Mutating a minibinder against an Actinoplanes DUF6891 protein

The target is a DUF6891 domain-containing protein from Actinoplanes.

Target sequence: MTGTDRERLDTALANLRGQGVAVVVDLSGSSGVRDWDHADYLKAAATAGTGRWVGTHVGCDEHRGAYWDADGTLRYGHTNKPVTEVWLHHSHPEVARLLVDALAAAGLAVSWDGNPDSSVLLALAGGR

Starting minibinder: GISKEEFMRKVEEKAREAKASGSMSIKEVLDSLAKENFGDDPTSEEERLIADALARLYRIFNQ

The two are predicted to dock like this:
Amino acid sequence: MTGTDRERLDTALANLRGQGVAVVVDLSGSSGVRDWDHADYLKAAATAGTGRWVGTHVGCDEHRGAYWDADGTLRYGHTNKPVTEVWLHHSHPEVARLLVDALAAAGLAVSWDGNPDSSVLLALAGGR
Amino acid sequence: GISKEEFMRKVEEKAREAKASGSMSIKEVLDSLAKENFGDDPTSEEERLIADALARLYRIFNQ
Repeated sequence: MTGTDRERLDTALANLRGQGVAVVVDLSGSSGVRDWDHADYLKAAATAGTGRWVGTHVGCDEHRGAYWDADGTLRYGHTNKPVTEVWLHHSHPEVARLLVDALAAAGLAVSWDGNPDSSVLLALAGGR
Repeated sequence: GISKEEFMRKVEEKAREAKASGSMSIKEVLDSLAKENFGDDPTSEEERLIADALARLYRIFNQ
């Protein structure tokens, strides 16, 4: 198994970008969803000329962010505990399928219930 | 609290009205519904629901 979770995620996201998906996933310092317009997603989609996007929500402390430590583990900034769940939002169910496939192909633990109104769950660090 | 199913019905209803009339943007619809249903300080679970609604709104407005 090559690399860290950070490297595996980077591989999956590059795969999605190569398929024409606007990808705004920056888990370092991730903001909460209180900014309802998610301007970065919509701006990225408009810049790419596509209606297809993926974004992120770190599931339990949007106000304090997260960071990648030196060993490639994503951690909450205030507790330094590992982030074990990342919710990835999508514009359409076909984008969610591409996301699931890309994450799984990169060797990450991923699940999605197939519901167009559900985010894709990425499980990190001990999530299996 | 409002269930995910009930919130999404409100989202779809308001989005279709706003789209048909040209009266509100995606942001305006979501902000209105979030404030109406969760107030100014939503929980983390409520914030995730709001984020899921953004995807539904985007699809409605771009279909």

All structures and binding effects described here are computed predictions, not measurements.

The first step makes M8I in the binder's helix 1 and S44D and R56K in helix 3, and computed binding stays about level with the parent, here the starting design. Lysine keeps arginine's salt bridge to target D117, while isoleucine only grazes D117, where methionine rested against it. D44 loses serine's faint contacts around target G59. The parent is kept.

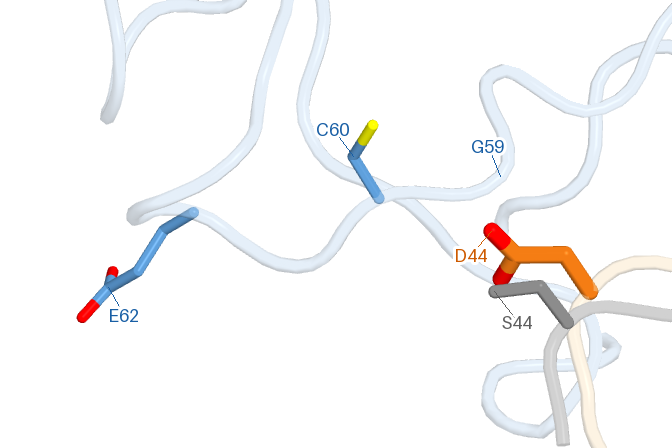
S44D near target G59, C60 and E62, with the old side chain gray, the new one orange and target residues blue. These views use one predicted model apiece and draw its polar contacts as dashes; the text follows the consensus of the predictions, so the two can differ.

S44D alone also scores about the same as the parent. The aspartate now lies against target G59, but helix 2 loses contacts with target W36 and D37, and binder R59 loses a hydrogen bond. These changes may offset each other, and the mutation is not adopted.

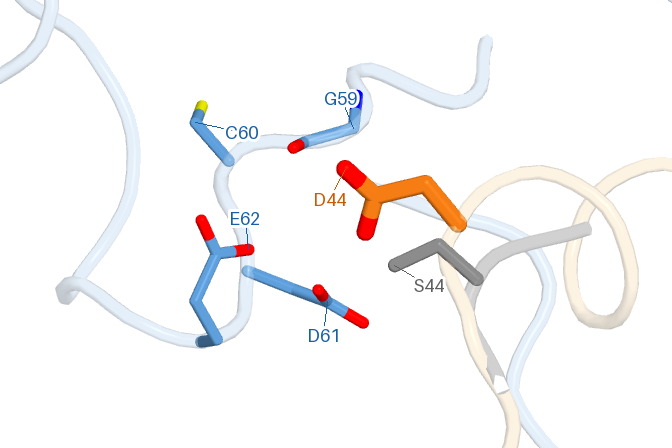
S44D beside target G59, C60, D61 and E62.

Y58Q, in helix 3, is predicted to bind more weakly. The tyrosine sits among target L42, G51, W53, S91 and H92, and the variant cannot be placed reliably on the target. Losing the ring's broad packing surface probably costs this parent too much.

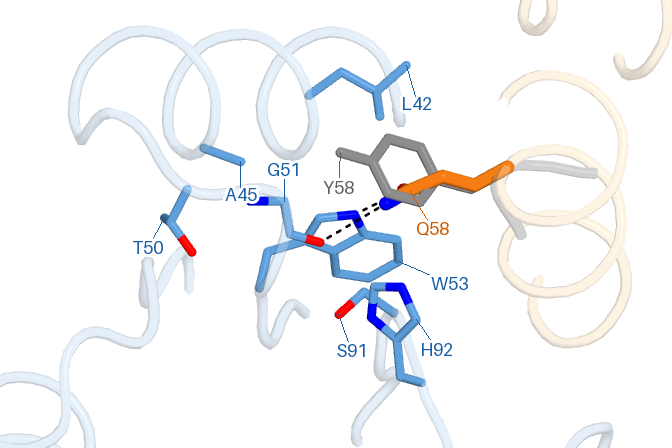
Y58Q among target L42, G51, W53, S91 and H92.

With K4A, L30A and P42S together, computed binding goes down. In the parent, K4 hydrogen-bonds to the backbone of target D117, L30 in helix 2 leans on target W36, and the loop residue P42 brushes target R34. Alanine may be too short for the first two roles, but the variant's pose is uncertain and no single mutation can be blamed.

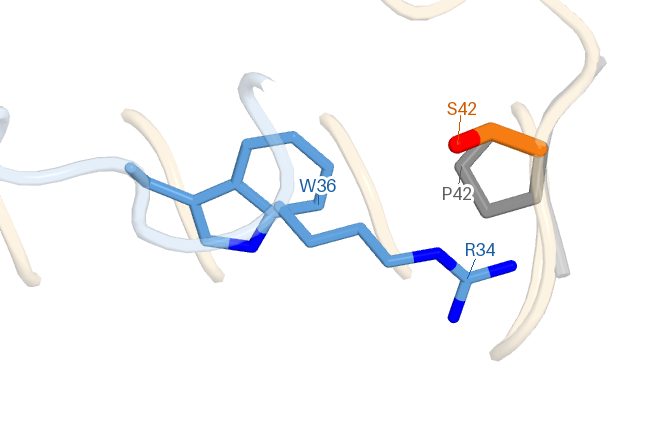
P42S overlaid on the parent's pose, near target R34 and W36.

K4F, in helix 1, scores below the parent and yields no dependable binding mode. A phenylalanine side chain cannot donate a hydrogen bond, so it presumably cannot replace lysine at the backbone of target D117.

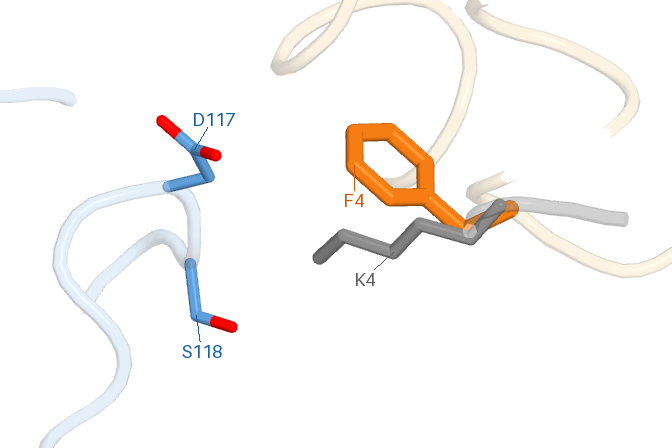
K4F next to target D117 and S118.

The modelled interface deteriorates with R59V, near the end of helix 3. The arginine lies against target H92 and P116, hydrogen-bonds to the P116 backbone and forms a salt bridge with D117. The variant has no trustworthy pose, but a short, uncharged valine could supply neither polar interaction.

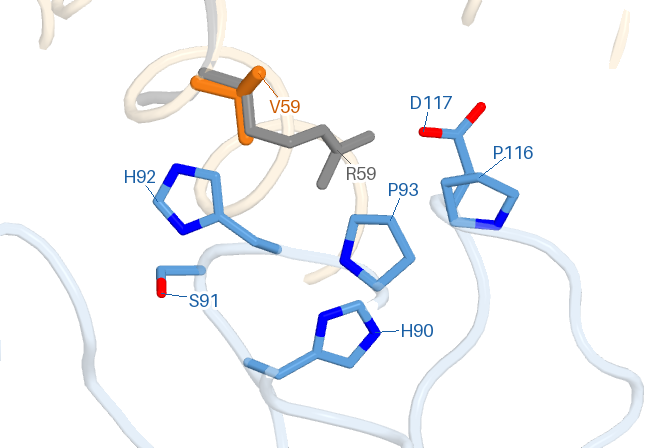
R59V overlaid on the parent's pose, with target H92, P116 and D117.

R59K is likewise predicted to bind more weakly, with its placement unresolved. Positive charge alone thus seems insufficient. Arginine's flat guanidinium group donates hydrogen bonds in several directions, which may let it engage target P116 and D117 at once.

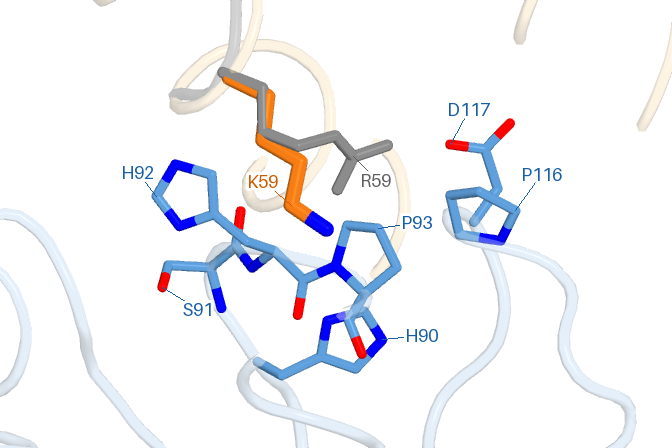
R59K superimposed on the parent's pose, with target H92, P116 and D117.

The next step combines S44D, A55G and N62E in helix 3, and computed binding goes up sharply. N62 had no stable partner, whereas E62 hydrogen-bonds to target H92. G55, like the alanine before it, only skims target W53, H90 and S91. Removing the methyl group might let the helix settle closer, though the contacts do not show this. D44 sits near the like-charged target D61 and made little difference alone, so the other two mutations are likelier contributors, though neither is isolated. All three pass into the new parent.

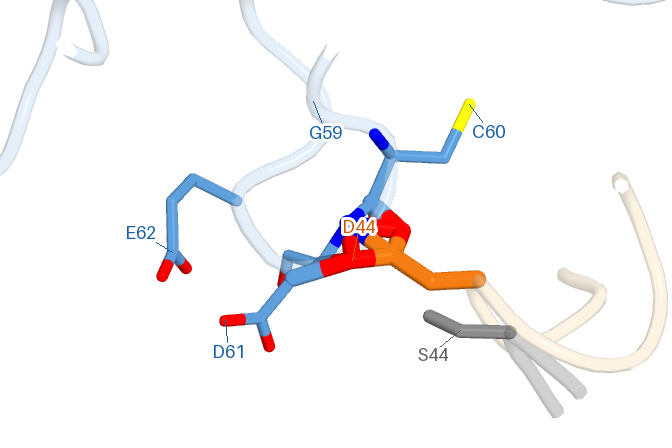
S44D with target G59, C60, D61 and E62.

D44R, L54M and E62D together score below this parent. R44 turns the like-charge pairing with target D61 into a salt bridge, and M54 keeps target W53 while exchanging Y41 for H38. D62, one carbon shorter than glutamate, loses the hydrogen bond to target H92. The shorter reach or altered packing may outweigh the new salt bridge, and the parent stays.

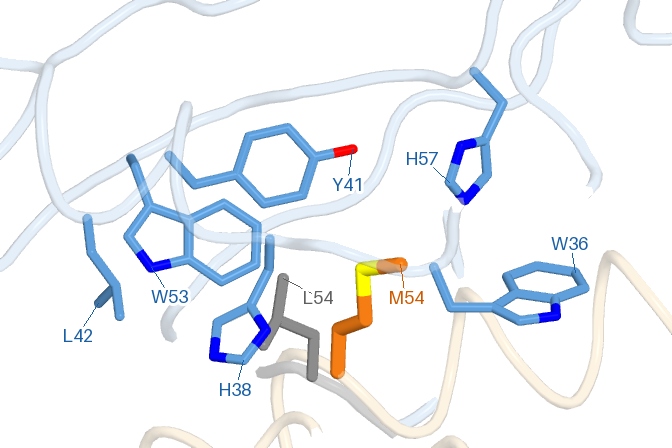
L54M among target W36, H38, Y41, L42 and W53.

With D31V, P42E and Y58D, the modelled interface deteriorates badly. In the parent, D31 has no lasting contact and P42 only grazes target R34, but Y58 fills the site around target L42 and W53 and hydrogen-bonds to the G51 backbone. Putting a charge into that partly hydrophobic site is a plausible cause, although there is no reliable pose to confirm it.

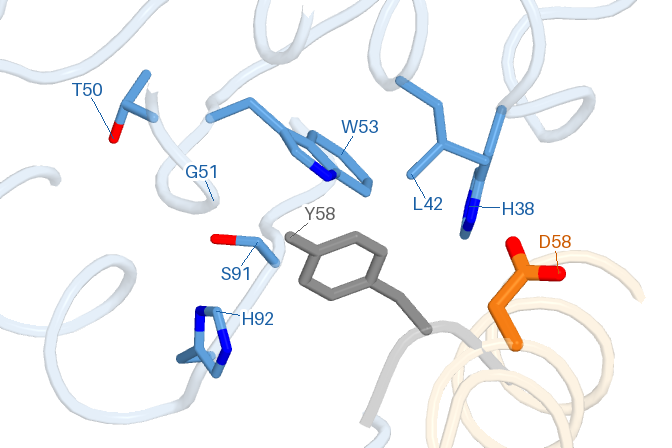
Y58D among target L42, G51, W53, S91 and H92.

The combination of K4F, K14S and P42V is predicted to bind much more weakly, and its position on the target is uncertain. K14 makes no consistent contact and P42 only a slight one, whereas K4 hydrogen-bonds to both target D117 and S118 in this parent. K4F was unfavorable alone and probably contributes again.

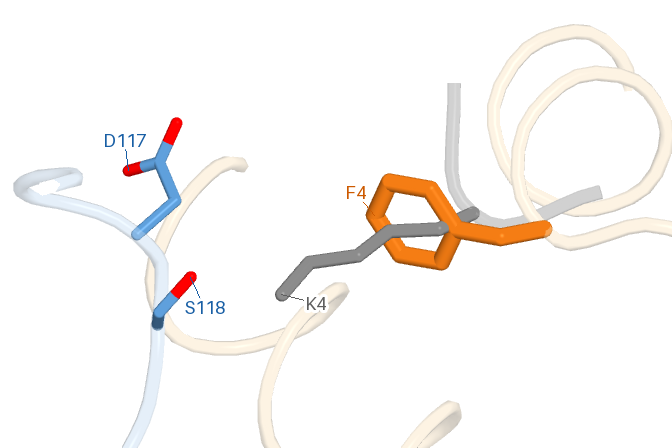
K4F beside target D117 and S118.

K27V, D31A and Y58Q together score above the parent. In helix 2, V27 lightly touches target W36, D37, A39 and L42, where lysine had no regular partner, and position 31 stays out of contact. Q58 gives up the ring's packing but keeps a hydrogen bond to the backbone of target G51 and adds one to W53. Binder R48 and L54 also gain packing against target H89 and L42, respectively.

Y58Q alone lowered computed binding in the starting design, so its effect may depend on its neighbors, or the helix 2 mutations may compensate for it. This variant becomes the parent.

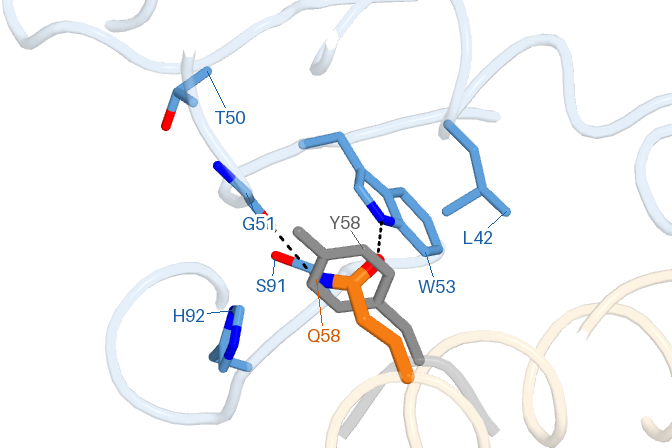
Y58Q with target L42, G51, W53, S91 and H92.

K4H is predicted to bind more tightly and is carried forward. Histidine keeps both the packing against target D117 and the hydrogen bond to its backbone, though the bond to S118 goes. Elsewhere, binder D52 regains a bond to the backbone of target S119, and E47 replaces D44 as the binder acid near target D61. Unlike phenylalanine, histidine has a ring that can donate a hydrogen bond, which may explain why it fits. Its advantage over lysine is less clear from the contacts.

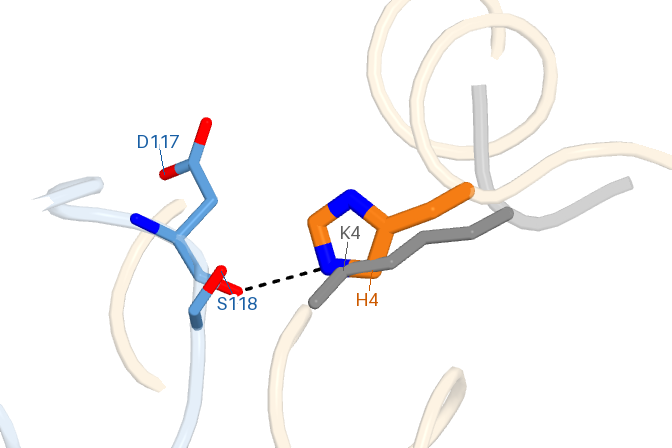
K4H next to target D117 and S118.

Computed binding goes down steeply with E62K. The hydrogen bond to target H92 disappears and lysine finds no other partner. Binder I50 also loses its packing against target V33, and a new salt bridge from binder D44 to target R64 does not make up the difference. Since asparagine and aspartate also miss H92, this position seems to need both glutamate's length and its ability to accept a hydrogen bond.

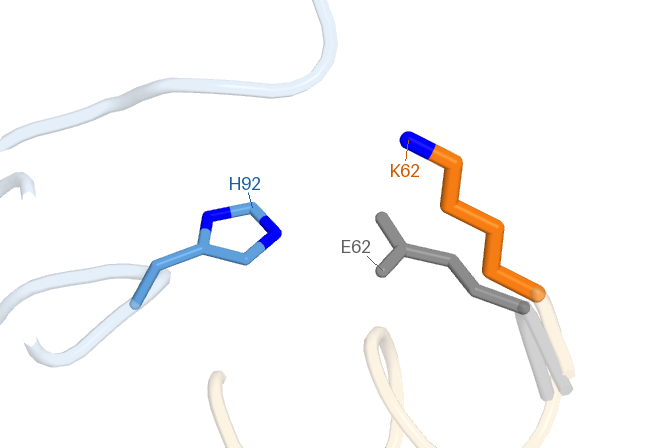
E62K beside target H92.

M8I, L30I and R56K together score far below the parent, leaving no convincing pose. M8 and R56 both press against target D117, R56 with a salt bridge, while L30 has no persistent target contact. M8I and R56K were tolerated in the first step, so either this parent is more sensitive to them or the beta-branched I30 disturbs the binder's own helices.

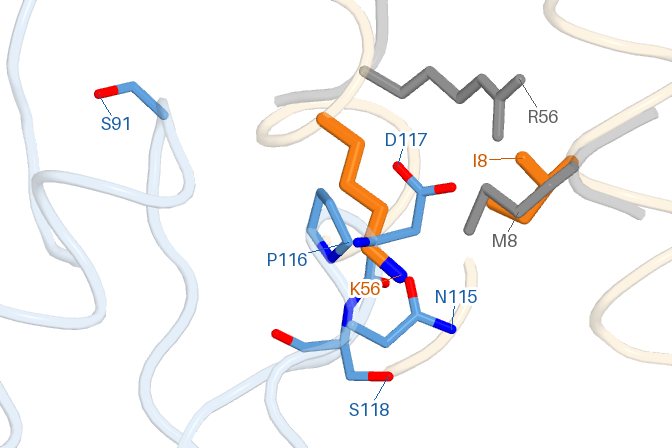
R56K and M8I overlaid on the parent's pose, near target P116, D117 and S118.

With P42V, G55A and Q58Y, the modelled interface deteriorates greatly and the binder can no longer be positioned with confidence. The parent's P42 rests on target R34, G55 lies close to target W53, H90 and S91, and Q58 bonds to target G51 and W53. Restoring the larger alanine and tyrosine may crowd this region, while losing proline may loosen the loop. The step cannot separate these effects.

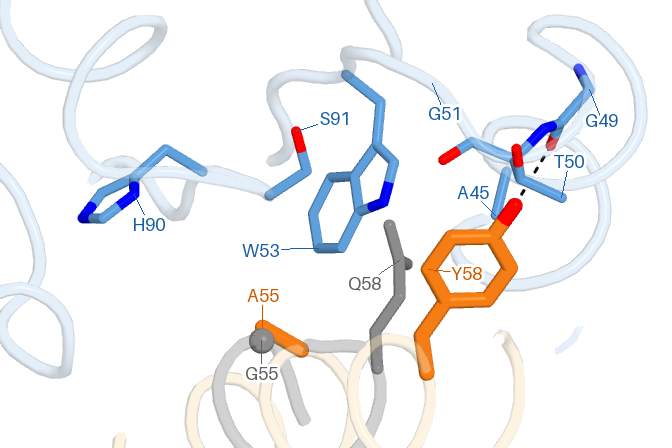
Q58Y and G55A among target G51, W53, H90 and S91.

The best design overall is the parent produced by K4H. It carries K4H, K27V, D31A, S44D, A55G, Y58Q and N62E, has a confidently modelled interface, and is predicted to bind far more tightly than the start.

Final sequence: GISHEEFMRKVEEKAREAKASGSMSIVEVLASLAKENFGDDPTDEEERLIADALGRLQRIFEQ

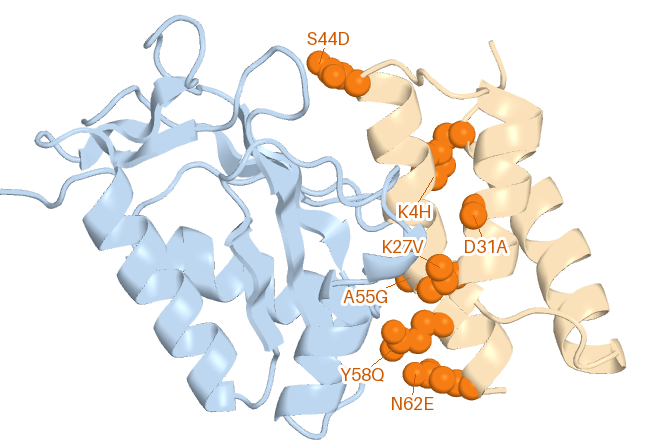
The final complex, with the target pale blue, the binder pale orange and side chains that differ from the start as orange spheres.

For this target, the predictions favor an interface carried mainly by helix 3, with help from helix 1 in surrounding target D117. Binder R56 and R59 form salt bridges to that aspartate, and M8 and D52 lie against it. Single mutations give the clearest preferences: arginine over lysine or valine at 59, a hydrogen-bond donor at 4, with histidine ahead of lysine, and glutamate over lysine at 62, where it reaches target H92.

The other preferences rest on combined mutations and modelled contacts. They favor hydrophobic binder residues at 27, 50 and 54, facing target W36, V33 and the Y41, L42 and W53 patch, respectively, and the acids D41 and E47 beside target R34. Binder R48 and A51 cover target H89. Glycine at 55 accompanies the largest predicted gain, and glutamine at 58 suits target G51 and W53 in the later design, though not in the starting one.

The predictions argue against phenylalanine at binder position 4, a shortened or positive side chain at 62 and, more tentatively, aspartate at 58. They also caution against assuming that a swap preserving charge is harmless, or that an extra salt bridge improves the whole interface.